The target is a DUF4352 domain-containing protein from Methanothrix.

Target sequence: MCTGDGISKKKIGYSEPAPGKIYLLIPVTVENQGYEEFPLSPYQFKLTVDKVKYDSAALSYTMSQAGLVPLESVELQDGGKISGYISFEVPASTTDYELSYDTWAWEDYDVKLRKC

Starting binder sequence: GVRMTPEEIVETIREVVKDLGPVVITLIPFGDGKKRARVTVEYVKDGKEYAIVFGFKQINKDDENPVFEVRAKVYNYSEEARELKAKILKELLQ

Backbone model:
Amino acid sequence: MCTGDGISKKKIGYSEPAPGKIYLLIPVTVENQGYEEFPLSPYQFKLTVDKVKYDSAALSYTMSQAGLVPLESVELQDGGKISGYISFEVPASTTDYELSYDTWAWEDYDVKLRKC
Amino acid sequence: GVRMTPEEIVETIREVVKDLGPVVITLIPFGDGKKRARVTVEYVKDGKEYAIVFGFKQINKDDENPVFEVRAKVYNYSEEARELKAKILKELLQ
């Protein structure tokens, strides 16, 4: 997987984050190299900000209505590739963050994250 | 356990959420022999979007009459979303 620079938004369409928060949108490109199938979920991304882990925000429909391309929940076959935004609701003061992908306990996939 | 096929799981969820506004239900079977599945329910309520993600693992050997262990998590927490998750789980576990 590779990621681009995050984009801060105070709202997306009519959706606003909680007071003191922003939406952080991170563009991600995912490629399956070597697995027969990879069950990609945008909800398995985590963002660490000042040693606090944040879950992905549920904004797929909201992003689509605002003309943005959300990362979809899909099965990627070997050689499959998909891009889209993942979203987080984080403190407005956020400057540094670390992205990770949390595989569920019954998943045994090697996921590598880098900048594009 | 959940005594349903993945397709029956989706239909059960669809019935529970039929009166909500826009709802998207996504089923992804995966793993060796497709013995695992993820079902993602995405919906909007009162102008705010939520997701409930259900994970299923088949725990018996009969593929024609599968029994799944289930886990679920709500994204963009609210009490209404938690109650919907619980309602869906109750229907699945009957």

All structures and binding outcomes here are predictions, with no measured affinity behind them.

Candidate 1 applies p.Tyr75Val + p.Asn76Ile to the starting binder, the first template. Tyr75, on strand 4, rests against target Tyr43 and Asp55 and hydrogen-bonds to the Tyr43 backbone; loop residue Asn76 grazes target Ala58. Predicted binding deteriorates sharply. Val75 retains only the Tyr43 packing, while Ile76 lies against target Ala57 and Ala58. Valine may be too small to replace the ring, though either mutation could be responsible.

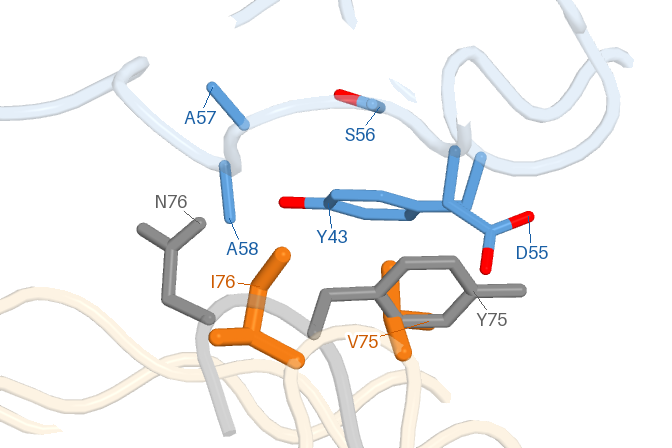
Binder p.Tyr75Val + p.Asn76Ile near target Tyr43, Asp55 and Ala58, with old side chains gray, new ones orange and target residues blue. Only one of the repeated predictions is pictured each time, with dashes for its possible hydrogen bonds; the text counts only contacts that most of the models share.

Candidate 2 is p.Glu49Ala + p.Glu69Gln. Glu49, on strand 3, hydrogen-bonds to the target backbone from Ser60 to Thr62 and to the Thr62 side chain; Glu69, on strand 4, brushes target Trp106. The complex is expected to form less readily. Gln69 packs against Trp106, but Ala49 reaches only target Leu59. Losing the carboxylate's hydrogen bonds is the likelier cause.

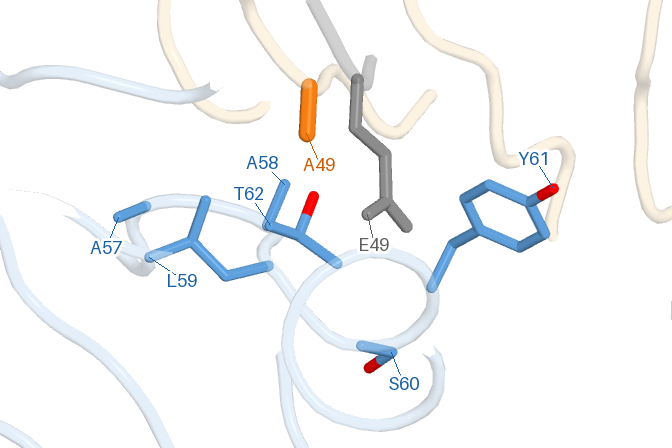
p.Glu49Ala beside target Leu59, Ser60, Tyr61 and Thr62.

Candidate 3 is p.Tyr75Phe, removing the hydroxyl from the ring that meets target Tyr43 and Asp55. Against the template, the computed outcome is flat. Phe75 keeps the packing without the hydrogen bond, so the hydroxyl appears dispensable. The template is unchanged.

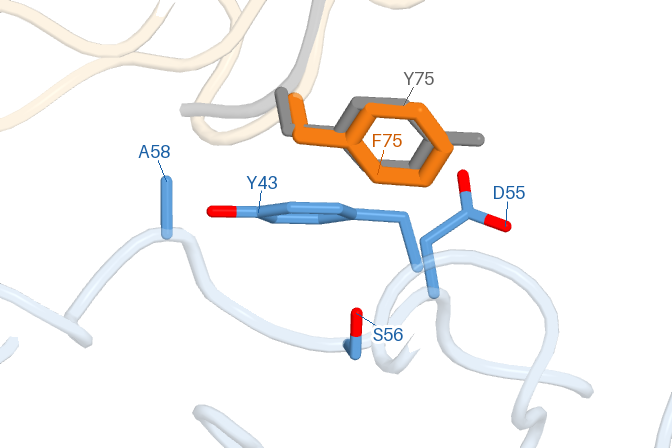
p.Tyr75Phe beside target Tyr43 and Asp55.

Candidate 4 is p.Phe56Val + p.Lys57Tyr, on strand 3, where Phe56 skims target Trp106 and Lys57 leans on it. Predicted binding remains comparable, and neither mutation is kept. Val56 and Tyr57 make much the same contacts, suggesting that a ring at 57 offers little over lysine's hydrocarbon stem.

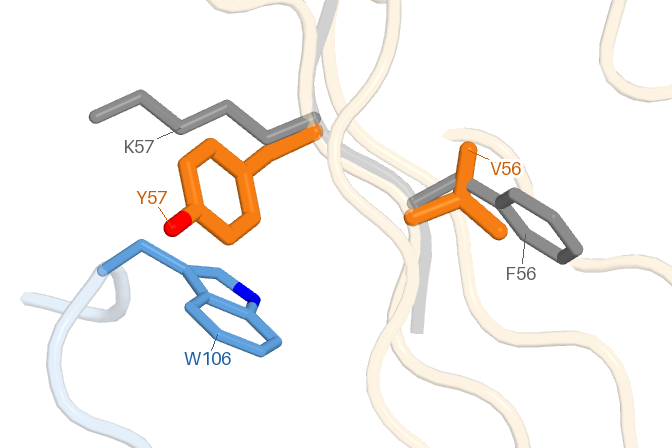
p.Phe56Val + p.Lys57Tyr near target Trp106.

Candidate 5 is p.Glu42His + p.Glu69Arg. Glu42, on strand 2, hydrogen-bonds to target Tyr43 and Ser60 and lies against Tyr43; Glu69 is at the edge of target Trp106. The modelled complex forms far less readily. His42 holds Tyr43 but not Ser60, and Arg69 finds no lasting partner. Binder Ile28, Phe30 and Thr40 also lose packing, so the pair may disturb how the sheet sits.

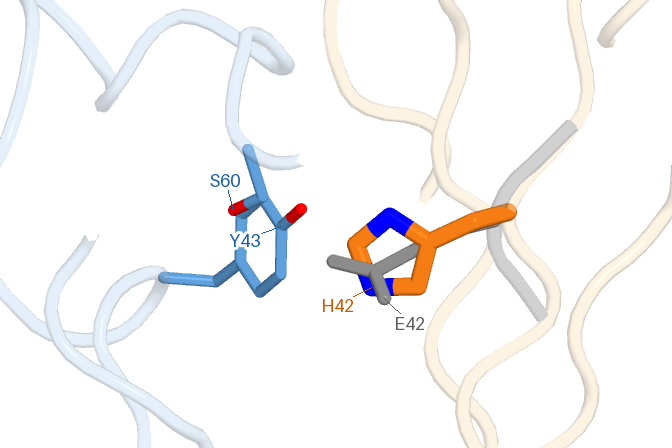
p.Glu42His beside target Tyr43 and Ser60.

Candidate 6 is p.Arg36Glu + p.Glu42Asp, both on strand 2. Arg36 lies along target Trp106 and hydrogen-bonds to its backbone; Glu42 links target Tyr43 and Ser60. The computed outcome is negative for binding. Glu36 and Asp42 hydrogen-bond to Trp106 and Tyr43 respectively, but neither packs there, and the Ser60 link goes. An added acid near target Glu107 may also be unwelcome.

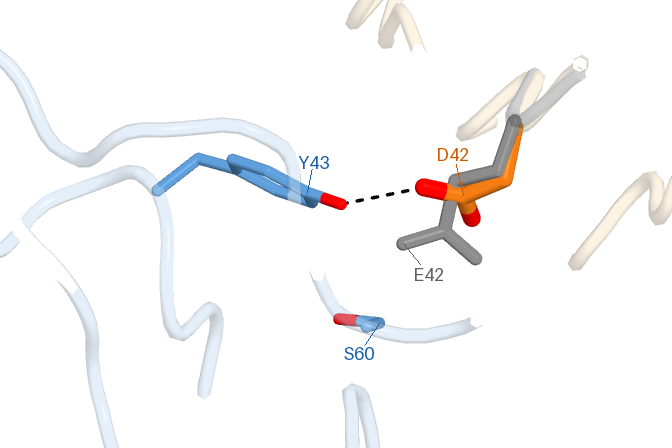
p.Glu42Asp beside target Tyr43 and Ser60.

Candidate 7 is p.Ala51Arg + p.Tyr75Phe. Ala51, on strand 3, and Tyr75 both sit against target Tyr43. Predicted binding deteriorates greatly, and the binder cannot be placed reliably. Since p.Tyr75Phe alone is neutral, the arginine is the probable cause, perhaps being too bulky for the space at Tyr43.

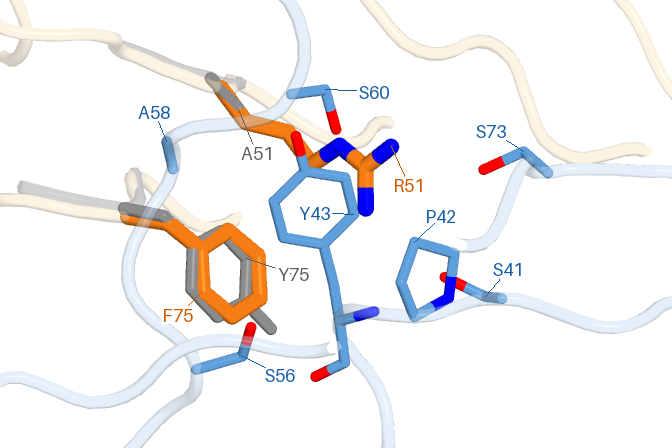
p.Ala51Arg + p.Tyr75Phe laid onto the template's pose, near target Tyr43, Ala58 and Ser60.

Candidate 8 is p.Arg71Lys, on strand 4, where the arginine only just reaches target Ala105. The complex is expected to form about as readily. Lys71 settles against target Trp104 and Trp106, but this brings no evident benefit, and the template stays.

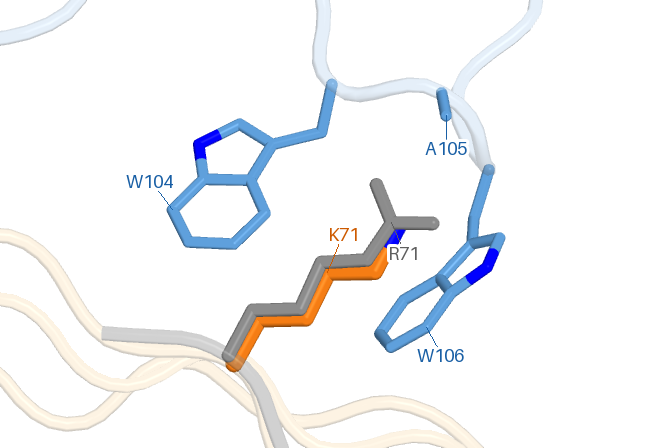
p.Arg71Lys near target Trp104, Ala105 and Trp106.

Candidate 9 is p.Pro22Tyr + p.Arg38Met. Pro22, on strand 1, has no consistent partner. Arg38, on strand 2, packs against target Pro39 and Ser41, hydrogen-bonds to the Pro39 backbone and Gln44, and forms a salt bridge with Glu107. The computed outcome is positive, and this becomes the template. Tyr22 meets target Tyr61, Met38 keeps the Ser41 packing, and binder Ile28 reaches target Glu75. The new ring contact may help, as may avoiding the cost of stripping water from arginine.

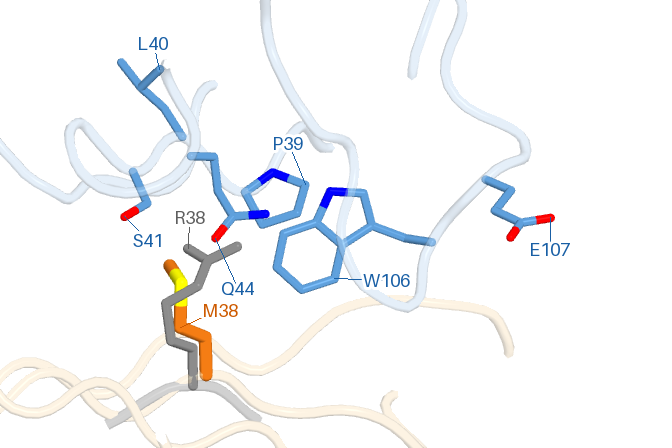
p.Arg38Met among target Pro39, Ser41, Gln44 and Glu107.

Candidate 10 is p.Glu42Val, replacing the acid bonded to target Tyr43 and Ser60. Predicted binding remains comparable, and the mutation is not kept. Val42 hardly reaches either residue, while binder Glu49 gains a hydrogen bond to Ser60. Glu42's bonds therefore seem replaceable, and their loss alone is unlikely to explain candidates 5 and 6.

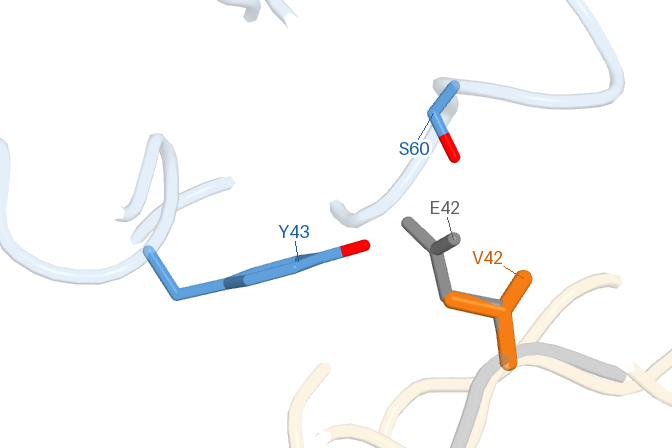
p.Glu42Val beside target Tyr43 and Ser60.

Candidate 11 is p.Phe30Tyr, on strand 1, where the ring rests on target Pro39. The modelled complex forms more readily, making this the template. Tyr30 also packs against target Glu37, Glu107 and Tyr109 and hydrogen-bonds to Trp106 and Glu107, while binder Met38 picks up Pro39. A ring with a polar tip plausibly suits this mixed aromatic and acidic patch.

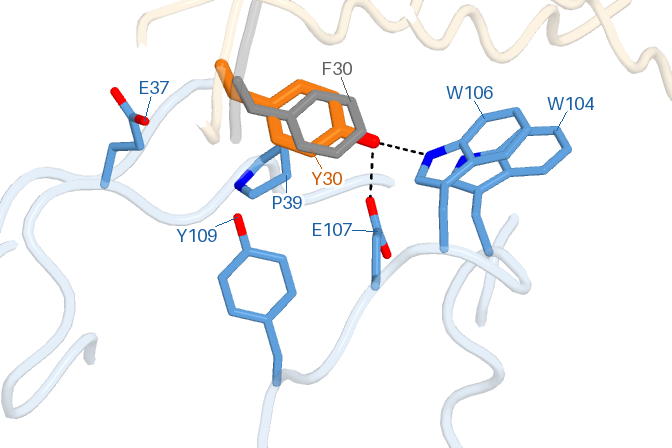
p.Phe30Tyr among target Glu37, Pro39, Trp106, Glu107 and Tyr109.

Candidate 12 is p.Tyr50Ser + p.Lys57Arg + p.Tyr75Phe. Tyr50, on strand 3, grazes target Ala58, Lys57 leans on target Trp106, and Tyr75 meets target Tyr43 and Asp55. The computed outcome is positive, and all three enter the template. Ser50 and Arg57 keep similar contacts, Phe75 adds target Trp104, and binder Tyr30 loses its hydrogen bonds. Wider aromatic packing may help, but p.Tyr75Phe was neutral alone, so no single mutation can be credited.

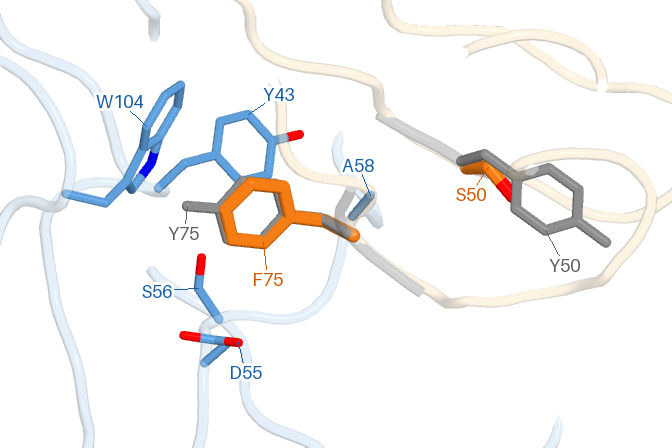
p.Tyr50Ser + p.Tyr75Phe near target Tyr43, Asp55, Ala58 and Trp104.

Candidate 13 is p.Arg57Lys + p.Arg71Lys. Both arginines lie against target Trp106, and Arg71 now also packs against target Trp104 and hydrogen-bonds to its backbone. Predicted binding improves, and the pair is carried forward. The lysines preserve the packing without that bond. The contacts do not explain the gain, and p.Arg71Lys was neutral in an earlier template.

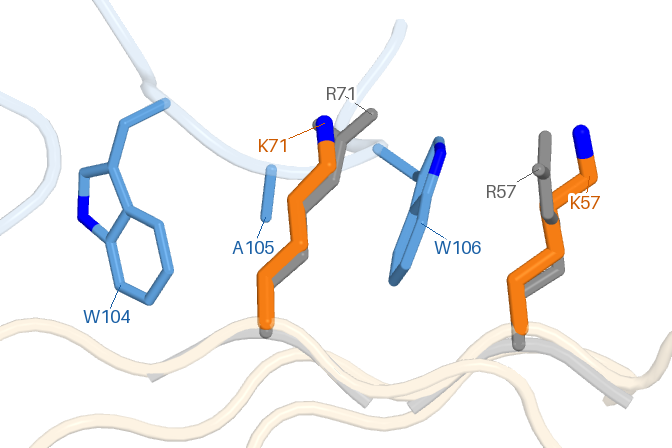
p.Arg57Lys + p.Arg71Lys near target Trp104 and Trp106.

Candidate 14 is p.Tyr22Pro + p.Met38Arg, restoring two starting residues. Tyr22 touches target Tyr61, and Met38 covers target Pro39 and Ser41. The complex is expected to form far less readily. Pro22 still reaches Tyr61 and Arg38 regains its polar network, but binder Thr26, Ile28 and Tyr30 lose packing against target Ser73, Glu75 and Trp106 respectively. Arginine may hold strand 1 in a poorer fit, although the two positions are never tested separately.

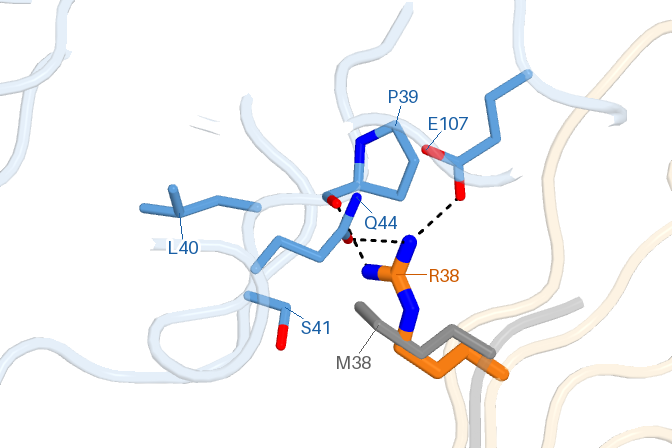
p.Met38Arg among target Pro39, Ser41, Gln44 and Glu107.

Candidate 15 is p.Glu42Asn + p.Ser50Glu. Glu42 bridges target Tyr43 and Ser60, and Ser50 skims target Ala58. The computed outcome is negative. Asn42 keeps only a hydrogen bond to Tyr43, Glu50 stays peripheral, and binder Phe75 slips off target Trp104. Because valine is tolerated at 42, that slip or the new charge at 50 may matter more than the missing Ser60 bond.

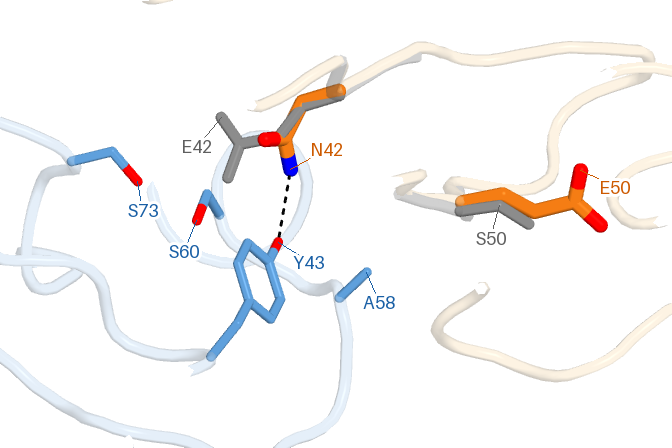
p.Glu42Asn + p.Ser50Glu near target Tyr43, Ala58 and Ser60.

Candidate 16 is p.Val44Leu + p.Phe75Lys. Val44, on strand 2, touches target Tyr61, and Phe75 sits among target Tyr43, Asp55 and Trp104. Predicted binding deteriorates sharply. Leu44 keeps Tyr61; Lys75 gains a salt bridge to Asp55 and a hydrogen bond to the Tyr43 backbone but loses Trp104. As in candidate 1, a ring seems hard to replace here, though the larger leucine may contribute.

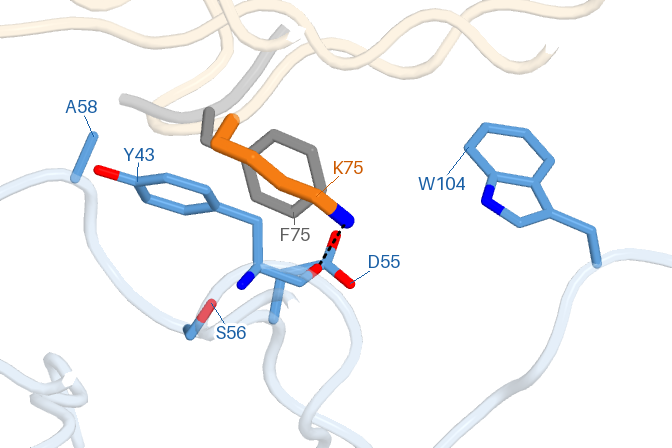
p.Phe75Lys among target Tyr43, Asp55 and Trp104.

Candidate 17 is p.Asn76Phe. In this template, Asn76 packs against target Ala58 and hydrogen-bonds to its backbone. The modelled complex forms far less readily. Phe76 makes no stable contact, and binder Phe75 and Tyr30 lose packing against target Trp104 and Trp106 respectively. Candidate 10 loses the Ala58 contacts without penalty, so poor accommodation of a bulky hydrophobe is the likelier reason.

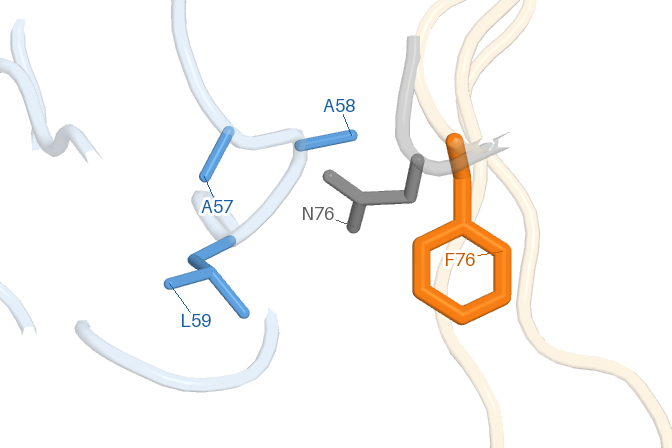
p.Asn76Phe near target Ala57, Ala58 and Leu59.

Candidate 18 is p.Pro29Asn + p.Phe56Leu. Pro29, on strand 1, brushes target Glu37, and Phe56 brushes target Trp106. The computed outcome is negative. Both replacements remain marginal to the interface, so the contacts leave the decline unexplained; an effect on the binder's own fold is possible.

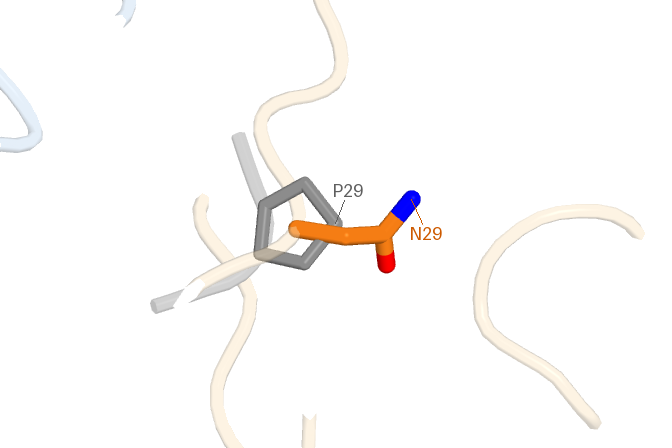
p.Pro29Asn, with no target residue close enough to draw.

The best design is candidate 13, which differs from the start by p.Pro22Tyr + p.Phe30Tyr + p.Arg38Met + p.Tyr50Ser + p.Arg71Lys + p.Tyr75Phe. It is predicted to bind far better than the start, with a confidently modelled interface.

Final binder sequence: GVRMTPEEIVETIREVVKDLGYVVITLIPYGDGKKRAMVTVEYVKDGKESAIVFGFKQINKDDENPVFEVKAKVFNYSEEARELKAKILKELLQ

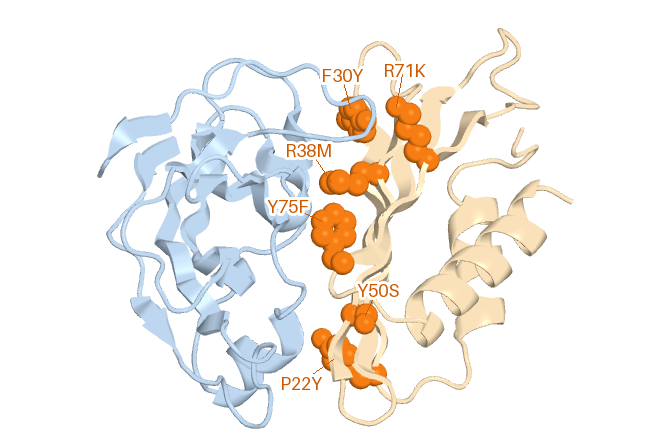
The final complex, with the target pale blue, the binder pale orange and side chains that differ from the start as orange spheres.

The predictions favor a binder sheet that covers the target's exposed aromatic residues. Around target Tyr43 and Trp104, they favor a ring at binder position 75, a small residue at 51 and Val53 alongside. At target Pro39, they favor Ile28 and Tyr30, the latter being the only mutation to improve predicted binding on its own. Met38, also at Pro39, and Tyr22, at target Tyr61, are favored as a pair. Target Trp106 is met by the long side chains of binder Arg36, Lys57 and Lys71. The polar residues worth keeping are binder Glu49, against the target backbone from Ser60 to Thr62, and Asn76, beside target Ala58. Position 42 accepts glutamate or valine.

The predictions argue against bulk at 51 or 76 and, less certainly because these mutations come in pairs, against removing the ring at 75, shortening Glu49 or reversing the charge at 36. Added salt bridges are no guarantee of better predicted binding: the candidates that introduce Arg38 or Lys75 gain one, lose packing and fare much worse.